The surface in question, on an Imm1 family immunity protein from Allokutzneria, consists of β-strands and neighbouring loops that mix charged, polar and hydrophobic side chains. The binder is a nanobody. The structures and binding effects described here, however reasonable they look, are computed rather than measured.

Target sequence: MTINVAWQTRHTGAWTTTRVEIGDPADIPAMLQRLETEQGLDATAVHLDRPRIAPHDHPDHDLRFGVRRRDGGCVGAIFFADTAGSWVTLGEGPEEGPVYAEMEFPARCEVSLNQLEGALIEFLRTRQRPTTVDWQPIE

Starting nanobody: QVQLVETGGGLVQPGGSLRLSCTASGFDRFFPYMTWYRQAPGKQRELVAVIDLALDITNYTDSVRGRFTISRDNTKNMVYLQMNSLKPEDTAVYYCNVGFSKSWGQGTQVTVSS

Numbering is sequential along each chain and follows no antibody scheme. All substitutions are in the binder, which starts without a reliably modelled position on the target.

## Trial 1: F100V

F100V replaces a CDR3 ring, whose contacts cannot yet be assigned, with a small branched side chain. The predicted effect is negative, and the starting design stays. The variant has no dependable placement either, so contacts cannot explain the difference.

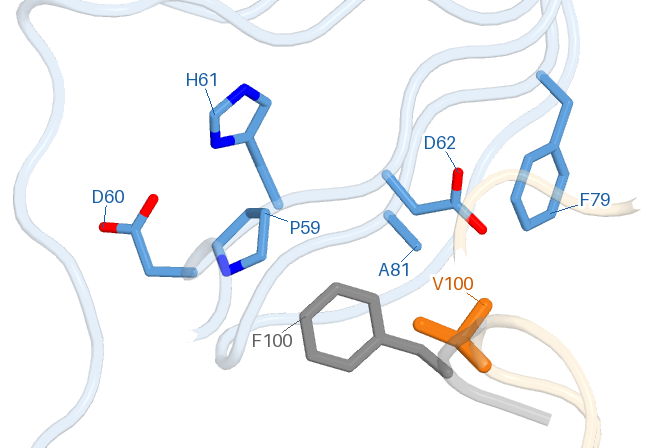
F100V near target D60, H61 and D62, with the old side chain gray, the new one orange and target residues blue. Here and below, any dashes link polar atoms that lie close in one sampled model; the text counts only contacts that most of the models share.

## Trial 2: P32S and F100L

P32S in CDR1 accompanies F100L, again with no trustworthy contacts for the old residues. The pair brings a predicted gain and becomes the best design so far. Binder S32 hydrogen-bonds to target T44, while L100 rests against target D60, H61 and D82. Serine offers a hydroxyl and backbone freedom that proline lacks, which may help, but the two substitutions cannot be credited separately.

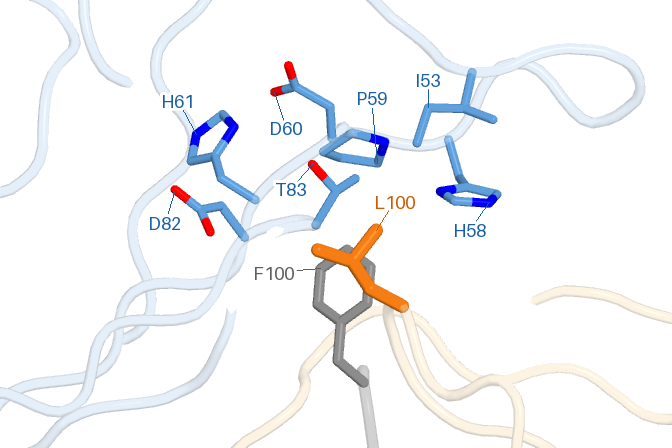
F100L beside target D60, H61 and D82.

## Trial 3: Y33F

Y33F removes the hydroxyl from a CDR1 ring lying against target H58 and P59. The predicted effect is positive, and F33 is carried forward. It keeps both partners, while binder S32 gains a hydrogen bond to target D62, D52 meets target P59, and N59 bonds to the backbone of target H56. A purely nonpolar side chain probably lets the binder settle better against this loop.

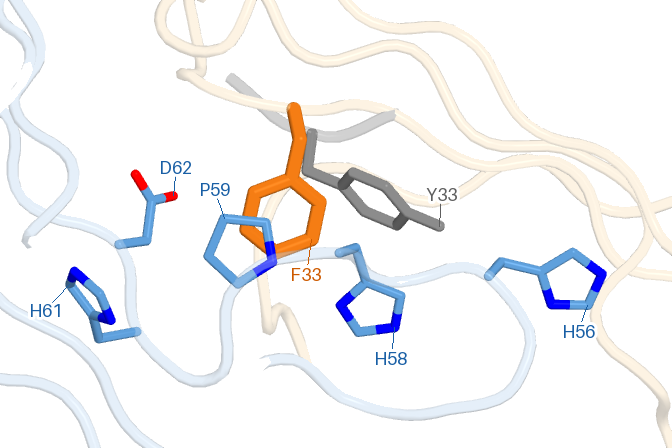
Y33F with target H58 and P59.

## Trial 4: F31Y and F33I

F31Y adds a hydroxyl to a CDR1 ring that only grazes target D62 and R64, and F33I replaces the ring against target H58 and P59. Together they yield a predicted gain, and both are kept. Binder Y31 lies on target F79 and A81 and hydrogen-bonds to S86. Binder I33 adds target D62 to its partners, and F30 reaches target F79 and I138. Tyrosine plausibly suits a hydrophobic patch with a polar edge, though its share of the gain is unknown.

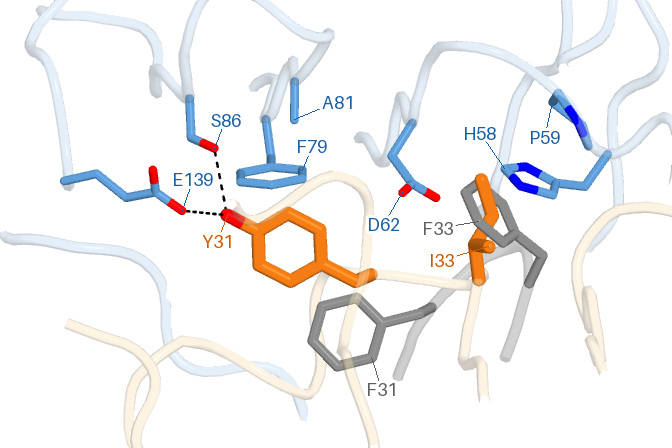
F31Y and F33I among target H58, P59, D62, F79, A81 and S86.

## Trial 5: D52I

D52I makes a hydrophobic residue of the CDR2 aspartate that leans on target P59. A large predicted loss follows, so D52 stays. Binder I52 touches target H58 as well as P59, but Y31 loses target A81 and S86, and V50 leaves target H56. The branched side chain may displace its neighbours, costing more than its own contact adds.

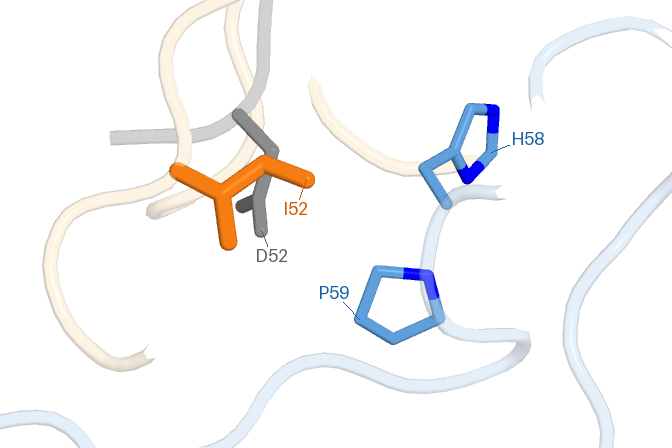
D52I next to target H58 and P59.

## Trial 6: A54V

A54V enlarges a CDR2 residue that sits on target T44 and bonds through its backbone to target R19. The predicted effect is negative, and alanine remains. Binder V54 spreads across target N4, A6, T44, A45 and V46, but its bond to R19 disappears. Binder L55 also loses target N4, and T61 its bond to target H56. The strands seem to accommodate extra bulk here only by rearranging the interface.

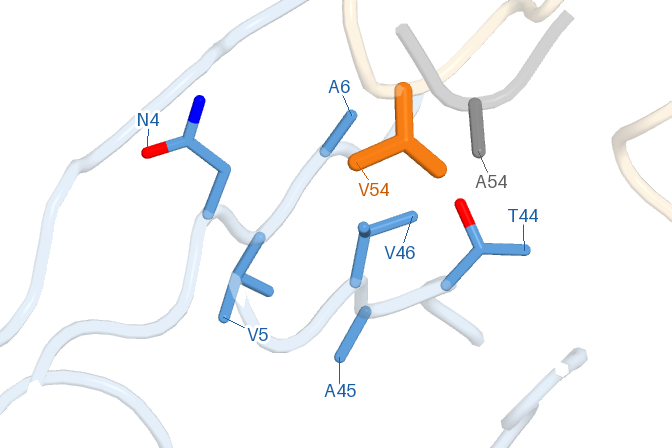
A54V over target N4, A6, T44 and V46.

## Trial 7: F30L and L100F

F30L alters a CDR1 residue that contacts target F79, M103, F105 and I138 and makes a backbone hydrogen bond to R64. L100F restores the original ring where leucine meets target D60, D82 and T83. The result is a predicted gain, and the pair joins the best design so far.

Binder L30 retains all those partners except I138, and F27 moves onto target E104 and F105. Binder F100 adds target I53, H61 and A81. The broader ring may fill its site better while leucine makes room for F27, but neither substitution is tested alone.

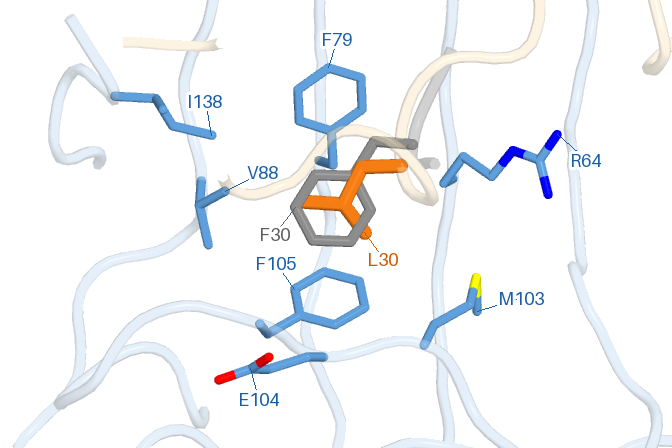
F30L among target R64, F79, M103 and F105.

## Trial 8: L53I and G99F

L53I reshapes a CDR2 residue that brushes target R64, and G99F puts a ring at a CDR3 position with no lasting target contact. The predicted effect is neutral, and neither is adopted. Binder I53 stays marginal, while F99 reaches target I53 and H58. Binder R29 loses its salt bridge to target D42, which may offset the added contact.

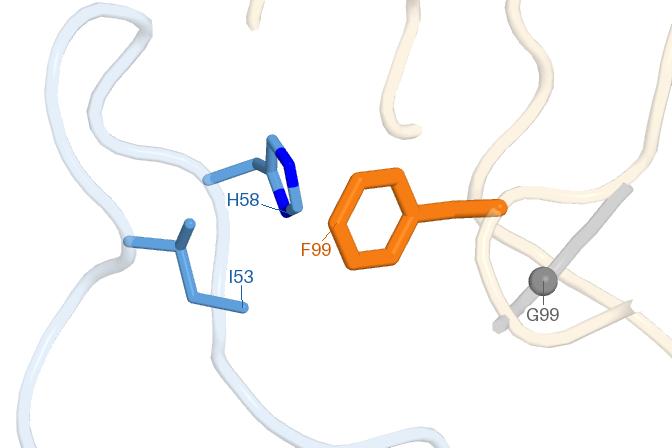
G99F facing target I53 and H58.

## Trial 9: Y31L

Y31L replaces the tyrosine that rests on target F79 and hydrogen-bonds to S86. This gives a predicted loss, leaving Y31 in place. Leucine still touches target F79 but cannot bond to S86, suggesting that hydrophobic contact alone does not satisfy this site.

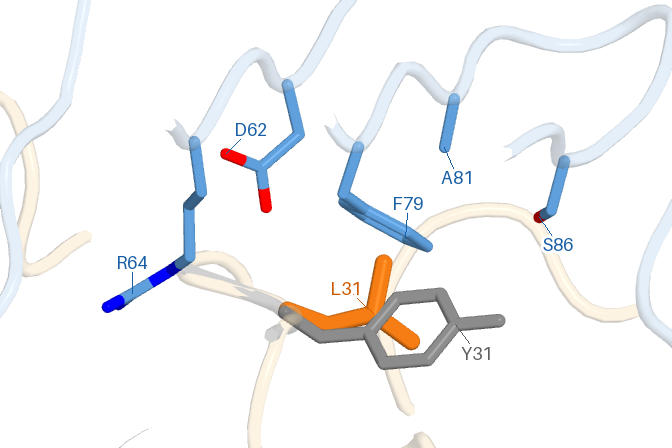
Y31L near target F79 and S86.

## Trial 10: F27I

F27I removes the CDR1 ring lying along target E104, F105 and P106. There is no appreciable predicted change, and F27 is retained. Binder I27 turns to target I138, Y31 regains target A81, and the salt bridge from R29 to target D42 is lost. This edge apparently offers alternative resting places for a hydrophobic side chain.

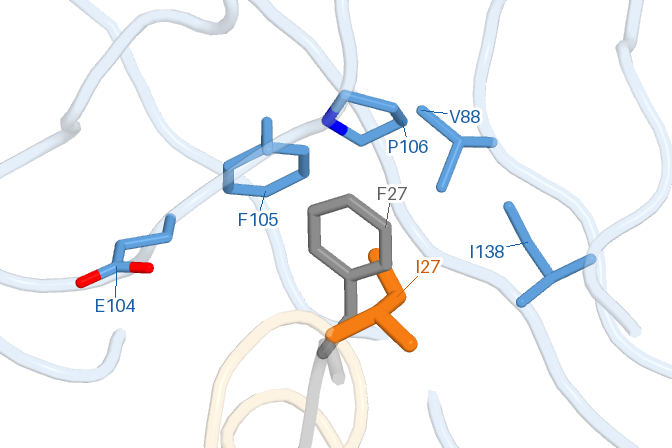
F27I with target E104, F105, P106 and I138.

## Trial 11: Y31K

Y31K puts a flexible, positive side chain in place of the tyrosine engaging target F79 and S86. The predicted effect is negative, so tyrosine again stays. Binder K31 only skims target Q8, D42, T44 and R64, and F27 loses target F105. Like leucine, lysine probably cannot supply both a flat nonpolar face and a well-placed hydrogen bond.

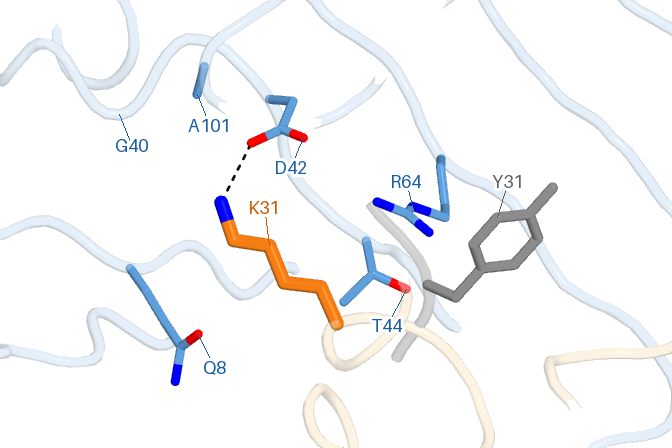
Y31K near target Q8, D42, T44 and R64, with the old binder overlaid on the new pose.

## Trial 12: I33T and I57F

I33T makes the residue against target H58 more polar, while I57F enlarges a CDR2 residue in faint contact with target R52 and D57. The combination produces a predicted loss and is dropped. Binder T33 scarcely reaches target H58 and P59, and F57 lies on target D57. The nanobody also repositions: D28 forms a salt bridge with target R64, but L30 leaves target F79 and F105. Losing that hydrophobic contact may be the cost, and either substitution could be responsible.

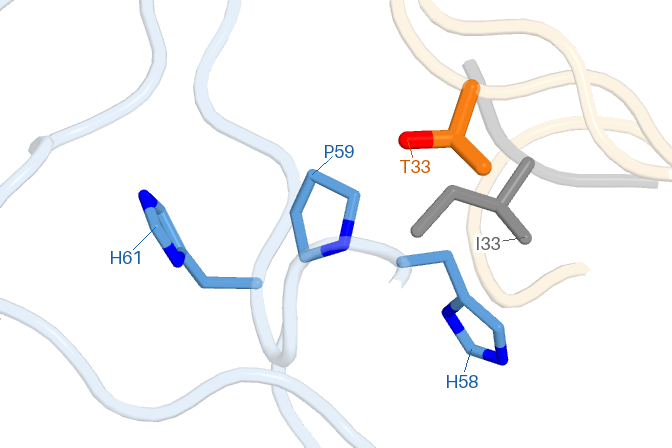
I33T beside target H58 and P59.

## Trial 13: G99M

G99M gives a long, flexible side chain to the CDR3 glycine, which has no regular target partner. With a predicted gain, this becomes the best design so far. Binder M99 lies against target H58, S32 bonds to target T44, and F100 trades target I53 for D62, although L30 loses its backbone bond to target R64. Methionine may adapt to the histidine more easily than phenylalanine does, but the accompanying L53I in trial 8 clouds that comparison.

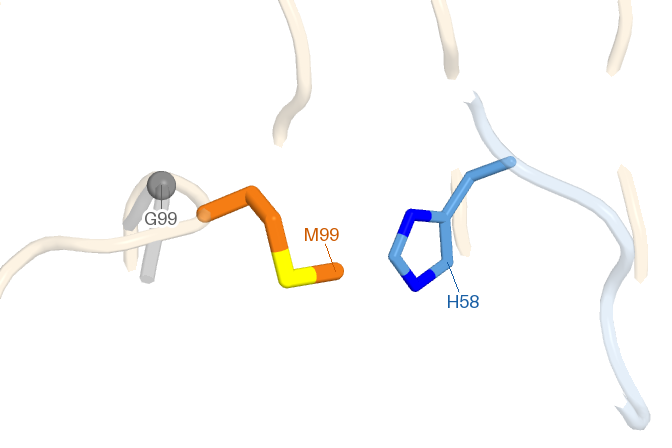
G99M with target H58.

## Trial 14: L30E and L55N

L30E introduces a charge where leucine meets target F79 and F105, and L55N puts an amide where a CDR2 leucine meets target N4 and V46. The predicted loss is large, and both leucines stay. The binder can no longer be placed reliably. Burying polar groups against these largely nonpolar partners is probably costly, though the damage cannot be divided between the sites.

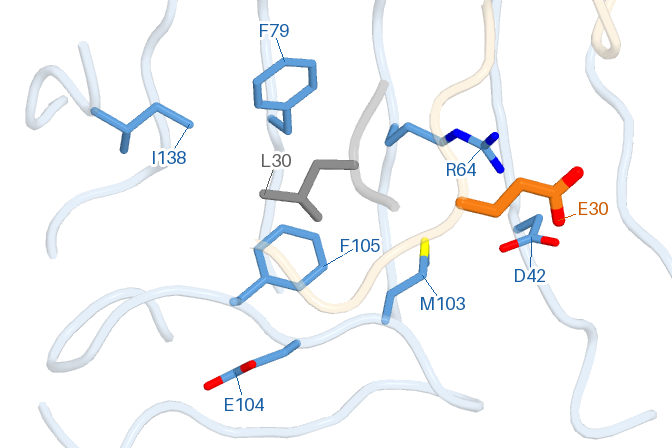
L30E near target F79 and F105, with the variant overlaid on the earlier design's pose.

## Trial 15: N59R

N59R lengthens and charges a CDR2 residue that rests on target H56 and hydrogen-bonds to its backbone. The predicted effect is strongly negative, and N59 is kept. No dependable placement remains, perhaps because arginine is too long to reproduce asparagine's close fit to the loop.

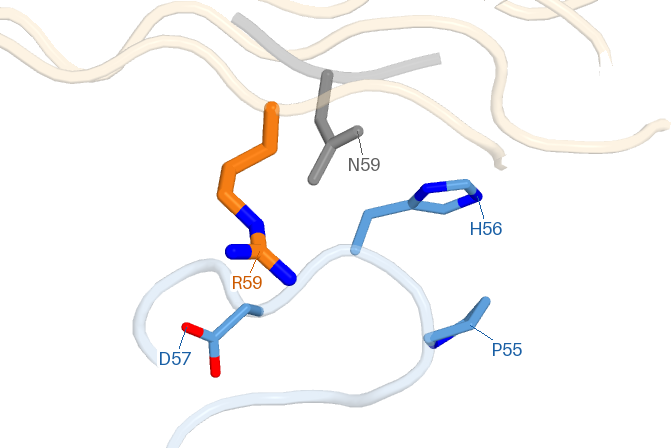
N59R beside target P55, H56 and D57.

## What the predictions favor

The best design overall comes from trial 13. It carries F30L, F31Y, P32S, Y33I and G99M, has a confidently modelled interface, and shows a large predicted gain over the start.

Final nanobody: QVQLVETGGGLVQPGGSLRLSCTASGFDRLYSIMTWYRQAPGKQRELVAVIDLALDITNYTDSVRGRFTISRDNTKNMVYLQMNSLKPEDTAVYYCNVMFSKSWGQGTQVTVSS

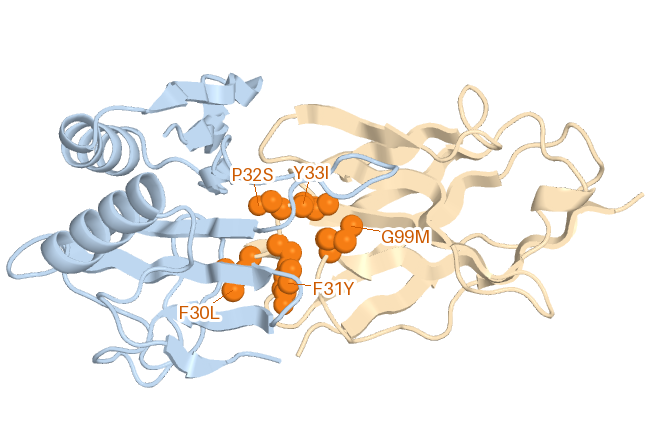
The final complex, with the target pale blue, the binder pale orange and side chains that differ from the start as orange spheres.

On the target's hydrophobic patch, the predictions favor leucine at binder position 30 against F79 and F105, and tyrosine at 31, which touches F79 and bonds to S86. Binder position 27 accepts either phenylalanine or isoleucine. Nearby, the small hydroxyl side chain of binder S32 bonds to target T44, D62 and R64, while binder R29 pairs with target D42 and E102.

Along the target loop from H56 to D62, they favor nonpolar side chains at binder positions 33, 99 and 100, here isoleucine, methionine and phenylalanine, alongside the short polar D52 and N59. Over the target strands, binder A54 is best left small, with L55 covering target V46.

The substitutions to avoid are hydrophobic bulk at binder positions 52 and 54, arginine at 59, and leucine or lysine at 31. Polar residues at 30, 33 and 55 also look unfavorable, although each is tested only as part of a pair.